Student: The target is PTS sugar transporter subunit IIA from Pseudomonadota: MGVVDILTPARITIDVHAASKKAVLEVLARLVTGDTSQLTPAQAFDGLIVRERLGSTGLGHGIAIPHARIEHLSVMVGAFLRTHSAVDFDAIDGKPVDLFFALIVPVDTTEQHLAMLANLARSFSDPKLVASLREVASTQMIHALLVGSSVEA

The starting nanobody, numbered sequentially along its chain, is: QVQLQESGGGLVQAGGSLRLSCAASGSTRNIITMGWYRQAPGKEREFVAGISLAGGTLYADSVKGRFTISRDNAKNTVYLQMNSLKPEDTAVYYCAVGEGPDGLGYPRNPKFANYWGQGTQVTVSS

In silico complex, binder last:
Amino acid sequence: MGVVDILTPARITIDVHAASKKAVLEVLARLVTGDTSQLTPAQAFDGLIVRERLGSTGLGHGIAIPHARIEHLSVMVGAFLRTHSAVDFDAIDGKPVDLFFALIVPVDTTEQHLAMLANLARSFSDPKLVASLREVASTQMIHALLVGSSVEA
Amino acid sequence: QVQLQESGGGLVQAGGSLRLSCAASGSTRNIITMGWYRQAPGKEREFVAGISLAGGTLYADSVKGRFTISRDNAKNTVYLQMNSLKPEDTAVYYCAVGEGPDGLGYPRNPKFANYWGQGTQVTVSS
């Protein structure tokens, strides 16, 4: 299972003006629910905020992977957000965050779900990918970069 | 299952340096956050330093500027370079790693850790 299986261009948005962690999580909740009737944005937001309050999902270097286990979800769903300005997110290194990959998963956690989270974190350790994600101007280019990061050249 | 092996502990004079290593083995591909905790005699285990898979670092105030955490993702190994050691740094140092949703992004809370090492003794003499 790769990023192509969980992320579509419709669940990517860039250069969004969001001023707070709450505002970011609200945008992400709308993105992960925008093409499904399985759950509402409020249900997705509640899952994301509950997990975030246990401890920030900010990994450092301006990157976060907000995530939640969701009761009514049948498949794993991803969304990507680049904000116009970096947002205070209580990340591990104390730096603000401008790149967000949200991941919502069914409550029946599988090895595939664990591997996806680790693979996303590993992709974001690549400074070339991160720099490209900050520079490109279209959601289609963001999607191509994220899908391509799961395949070695 | 992940197994953790610490090394590099020992006896050192105040002002000296040590480098701790912790190698993770077994089913390691889901490890996201690695860190170091320590426990002095009669004290509770306390956070020392943490590092995420993306390279973000966090330090306890008592060690900031003296200790450096780093990791080699290819070897699944985390390091703690300890400089300017003080007698107050005397403790058993434990490697800790987190995987999955609960292991991401917050090593200051020990609940991040799914696995702990056996510990390595660091003794700083005055």

The structures and outcomes here all reflect a model's predictions rather than laboratory measurements.

What happens with Gly56→Asp in CDR2 and Pro101→Leu in CDR3?

Tutor: The pair is predicted to impair binding severely. Gly56 shares a backbone hydrogen bond with target Leu59. Aspartate bonds to target His61 instead and sits near the like-charged Asp93, while binder Ser52 loses Leu59. Leu101 keeps proline's contacts with target His67 and Leu117, adds Val105 and loses Arg51. This variant cannot separate the two effects.

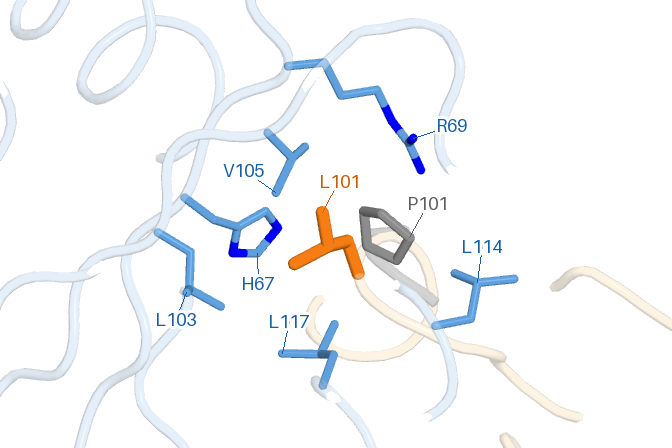
Pro101→Leu near target His67, Val105 and Leu117, with the old side chain gray, the new orange and target residues blue. The close-ups each come from a single predicted structure, whose polar contacts are dashed; only those that persist from model to model count as bonds in the text.

Student: What about Ser52→Phe in CDR2 with Asp102→Gly in CDR3?

Tutor: That ranks far lower, and the model finds no reliable complex. Ser52 hydrogen-bonds to the backbone of target Leu59, which a phenyl ring cannot do, while Asp102 only grazes target Arg51. Losing serine is a plausible cause, but neither mutation is isolated.

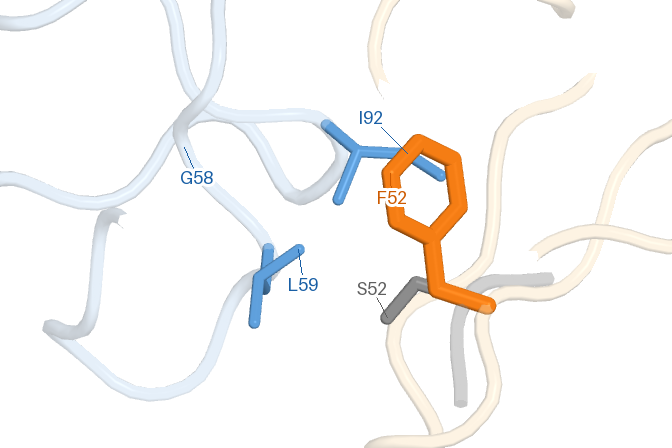
Ser52→Phe beside target Gly58, Leu59 and Ile92.

Student: And Asn30→Ile in CDR1?

Tutor: It is expected to hurt. Asparagine lies against target Leu114, whereas isoleucine touches Ala118, and neighboring binder Arg29 loses its backbone hydrogen bond to target Arg122. The branched side chain may shift the loop.

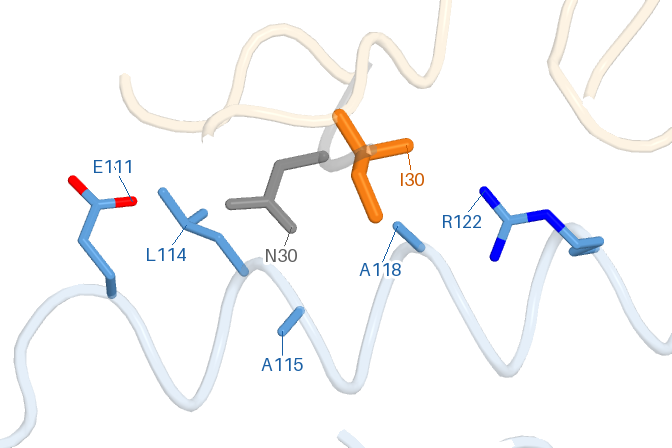
Asn30→Ile near target Leu114, Ala118 and Arg122.

Student: How does Ala54→Leu in CDR2 fare?

Tutor: It is predicted to be tolerated, with no gain. Alanine touches target Leu59. Leucine also reaches Ile63, Ala121 and Phe124, and its backbone bonds to His61. The contacts don't explain why this extra hydrophobic packing brings no benefit.

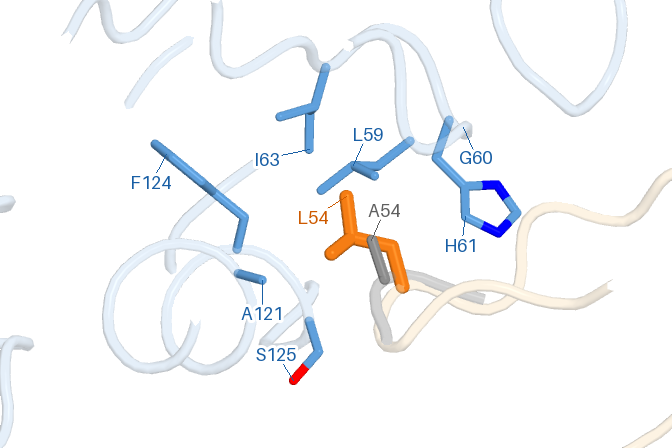
Ala54→Leu among target Leu59, Ile63, Ala121 and Phe124.

Student: What does Gly56→Val do?

Tutor: It is predicted to diminish binding. Valine meets target His61, Ile92 and Asp93, but glycine's backbone bond to Leu59 disappears, and binder Ser52 and Ala54 also lose Leu59. Even an uncharged side chain seems to displace CDR2.

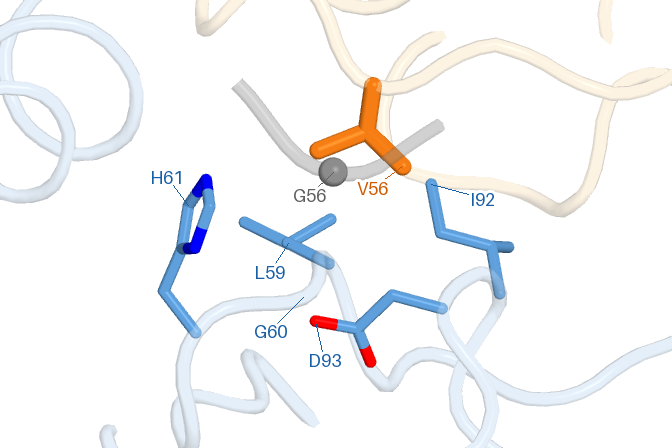
Gly56→Val beside target Leu59, His61, Ile92 and Asp93.

Student: And Ala54→Val?

Tutor: This ranks higher and becomes the current lead. Valine keeps alanine's contact with target Leu59, adds Gly60, Ala121 and Phe124, and bonds to His61 through its backbone. Since leucine reaches much the same hydrophobic pocket without benefit, valine's compact shape probably fits better.

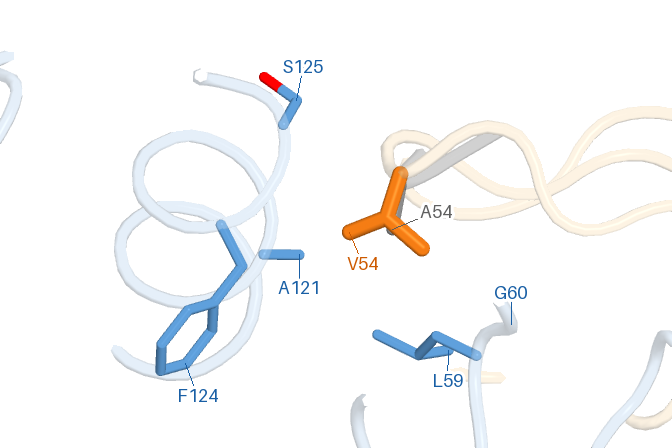
Ala54→Val among target Leu59, Gly60, Ala121 and Phe124.

Student: Suppose the current lead takes Val54→Ala and Gly56→Asp.

Tutor: The combination is predicted to be highly damaging, leaving no dependable binding geometry. It removes valine's pocket filling and replaces the glycine that bonds to target Leu59. The result is simply the starting design with Asp56, which casts suspicion on aspartate.

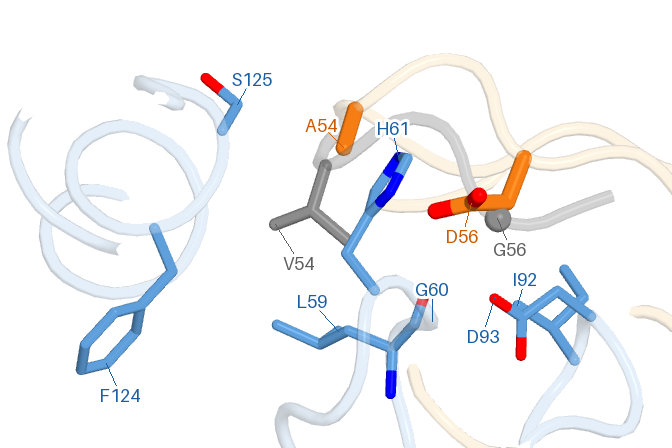
Gly56→Asp and Val54→Ala near target Leu59, Asp93 and Phe124.

Student: What about Ile32→Leu in CDR1?

Tutor: The ranking holds about level. Both isomers rest against Leu117 and Ala118 on a target helix, so they seem interchangeable despite small contact changes elsewhere. Ile32 stays.

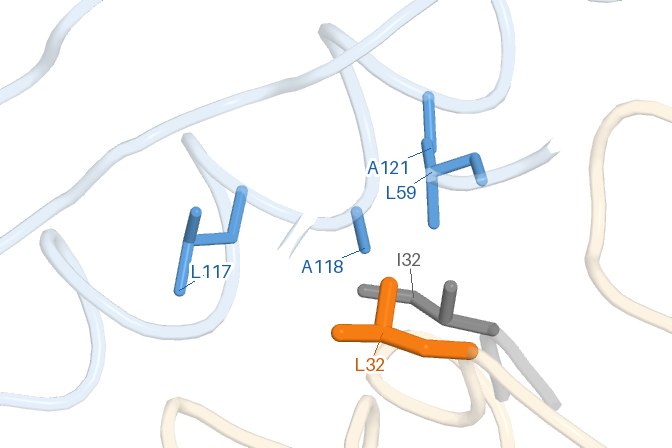
Ile32→Leu facing target Leu117 and Ala118.

Student: And Ile32→Val?

Tutor: Predicted binding is essentially unchanged. The shorter valine keeps target Ala118 but loses Leu117, suggesting that this particular contact is dispensable. The current lead stands.

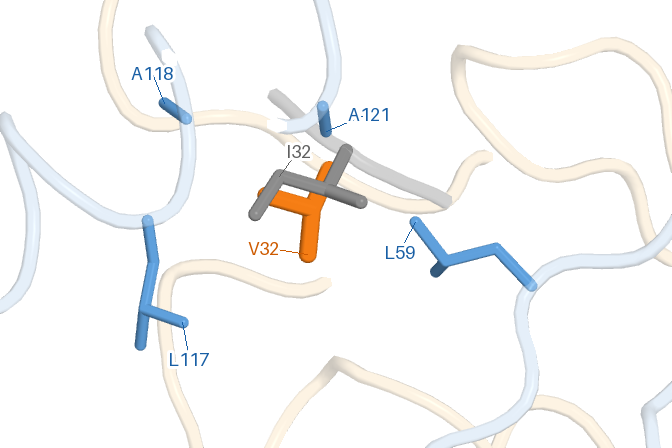
Ile32→Val near target Leu117, Ala118 and Ala121.

Student: How does Gly55→Tyr in CDR2 turn out?

Tutor: It is expected to hurt badly, and the model cannot place the nanobody with confidence. Gly55 hydrogen-bonds through its backbone to target His61. Tyrosine may be too bulky, or unable to adopt the backbone shape glycine allows.

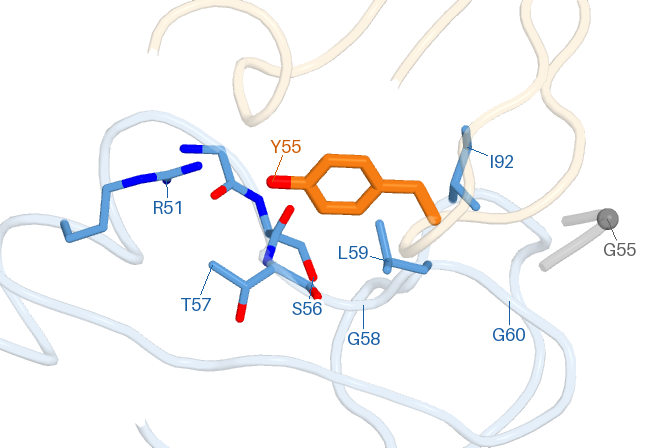
Gly55→Tyr, overlaid on the earlier design's pose, near target Gly58, Leu59 and Gly60.

Student: What about Gly56→Asp alone?

Tutor: It ranks far lower, with no trustworthy docking. Aspartate is therefore enough to do the predicted damage, even with Val54 present. It probably disrupts glycine's close approach to target Leu59, and repulsion from Asp93 may add to that.

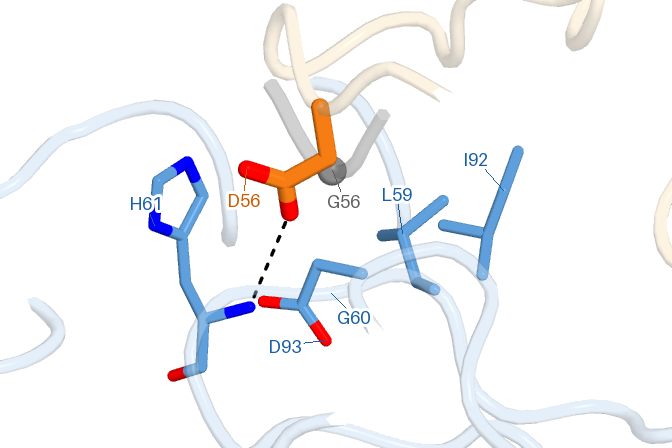
Gly56→Asp beside target Leu59, His61 and Asp93.

Student: And Pro101→Leu alone?

Tutor: That is predicted to boost binding, and it joins Val54 in the current lead. In the preceding lead, proline only brushes target His113 and Leu114. Leucine settles against His67, Leu114 and Leu117, plausibly covering this hydrophobic patch better. Binder Asp102 also gains a salt bridge to target Arg69, and binder Asn30 a hydrogen bond to Glu111. In the first variant, Asp56 apparently masked any benefit.

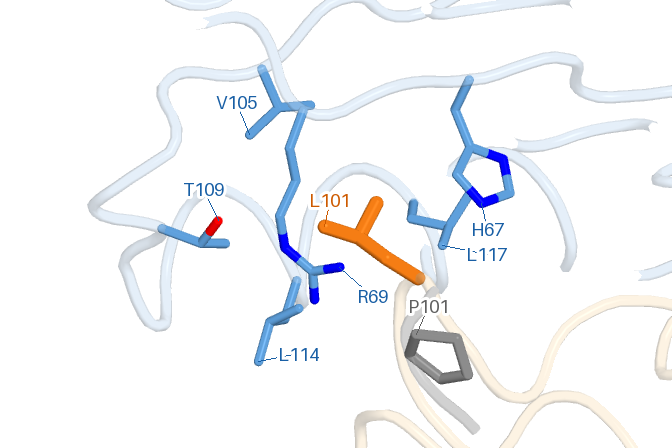
Pro101→Leu near target His67, Leu114 and Leu117, with the old binder overlaid on the new pose.

Student: What does Val54→Arg do?

Tutor: It is predicted to impair binding sharply. Arginine reaches target His61, Ile63 and Ser125 and bonds to the Phe124 backbone, but gives up valine's packing with Leu59, Gly60, Ala121 and Phe124. Binder Leu101 also loses target Leu114. A long, charged side chain seems ill suited to this pocket, even though binder Arg108 gains a salt bridge to target Asp90.

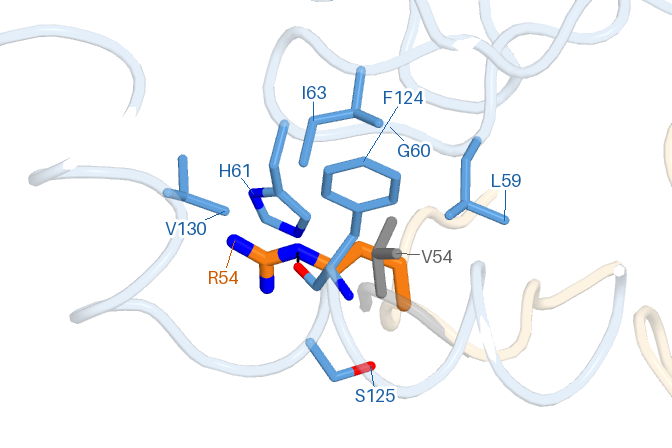
Val54→Arg among target His61, Ile63, Phe124 and Ser125.

Student: And Gly56→Tyr?

Tutor: The variant ranks much lower, with no convincing complex. In the current lead, glycine only skims target residues Leu59 to His61, Ile92 and Asp93. With aspartate, valine and tyrosine all unfavorable, its value probably lies in its small size or backbone freedom.

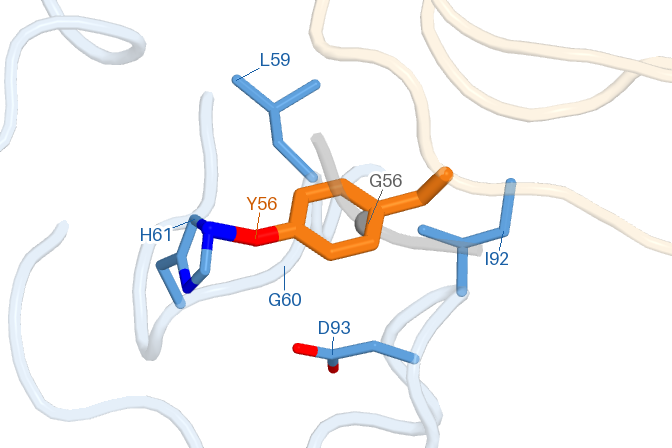
Gly56→Tyr near target Leu59, His61, Ile92 and Asp93.

Student: What about Thr33→Met in CDR1 with Leu104→Ile in CDR3?

Tutor: Together they are predicted to be advantageous, and both enter the current lead. Thr33 has no stable target contact, while methionine lightly touches Leu59 and Ile92. Leu104 offers a backbone bond to target Arg51; isoleucine instead nestles against Thr57, Leu59, His67 and Leu117, as leucine does in the starting design. Binder Arg108 gains a salt bridge to target Asp90 and a bond to the Ala91 backbone. Snugger packing may contribute, but neither mutation can be credited alone.

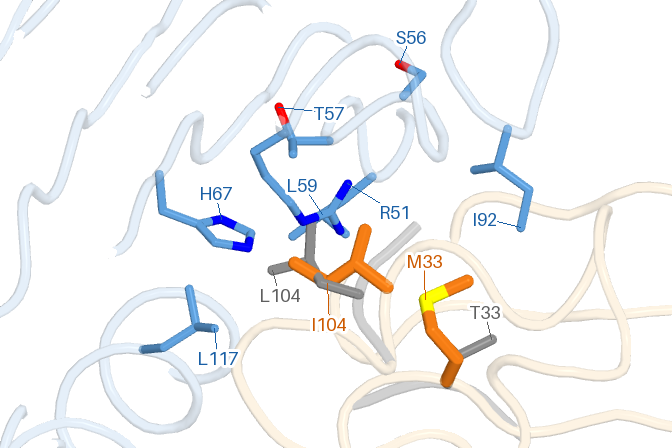
Leu104→Ile and Thr33→Met near target Thr57, Leu59, His67, Ile92 and Leu117.

Student: And Asn30→Phe?

Tutor: It ranks about the same, so Asn30 stays. Phenylalanine keeps the contact with target Leu114 and trades asparagine's hydrogen bond to Glu111 for packing against Glu111 and Ala115. The exchange seems even, so isoleucine's earlier penalty probably isn't due to hydrophobicity alone.

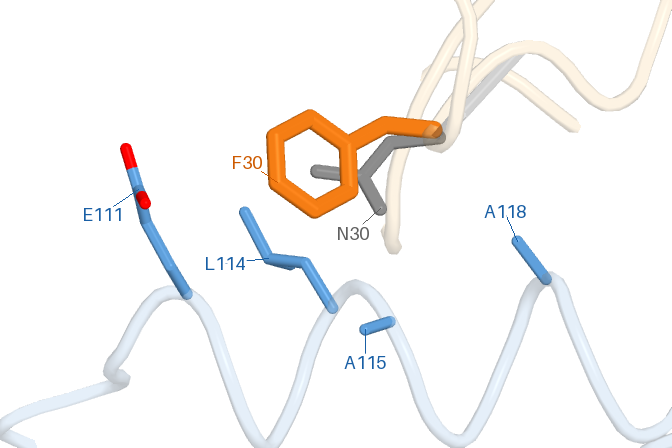
Asn30→Phe facing target Glu111, Leu114 and Ala115.

Student: Which design comes out best overall?

Tutor: The one carrying Thr33→Met, Ala54→Val, Pro101→Leu and Leu104→Ile. It ranks far higher than the start and has a confidently predicted interface. Its sequence is: QVQLQESGGGLVQAGGSLRLSCAASGSTRNIIMMGWYRQAPGKEREFVAGISLVGGTLYADSVKGRFTISRDNAKNTVYLQMNSLKPEDTAVYYCAVGEGLDGIGYPRNPKFANYWGQGTQVTVSS

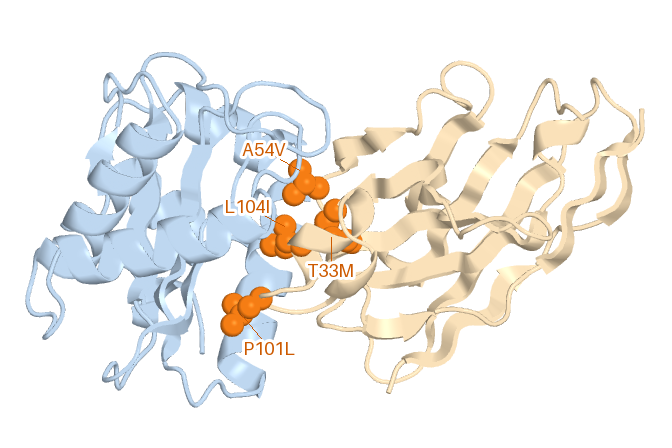
The final complex, with the target pale blue, the binder pale orange and the mutated side chains as orange spheres.

Student: So what does this target want from a binder?

Tutor: The predictions favor well-fitted aliphatic side chains. Binder position 54 does best with compact valine against target Leu59, Ala121 and Phe124. Position 101 prefers leucine to proline over target His67, Leu114 and Leu117. Ile104 covers the neighboring patch around target Thr57 and Leu59, though its benefit is seen only together with Met33.

They also favor keeping CDR2 close to the target's Leu59–His61 loop, with glycines at binder positions 55 and 56 and probably the hydrogen-bonding Ser52. Modelled salt bridges from binder Arg29, Asp102 and Arg108 to target Glu111, Arg69 and Asp90, respectively, complete the interface, though their individual worth is unknown.

CDR1 is more forgiving: position 32 accepts isoleucine, leucine or valine, and position 30 asparagine or phenylalanine. The predictions argue against isoleucine at 30, arginine at 54, tyrosine at 55 and, most consistently, replacing Gly56.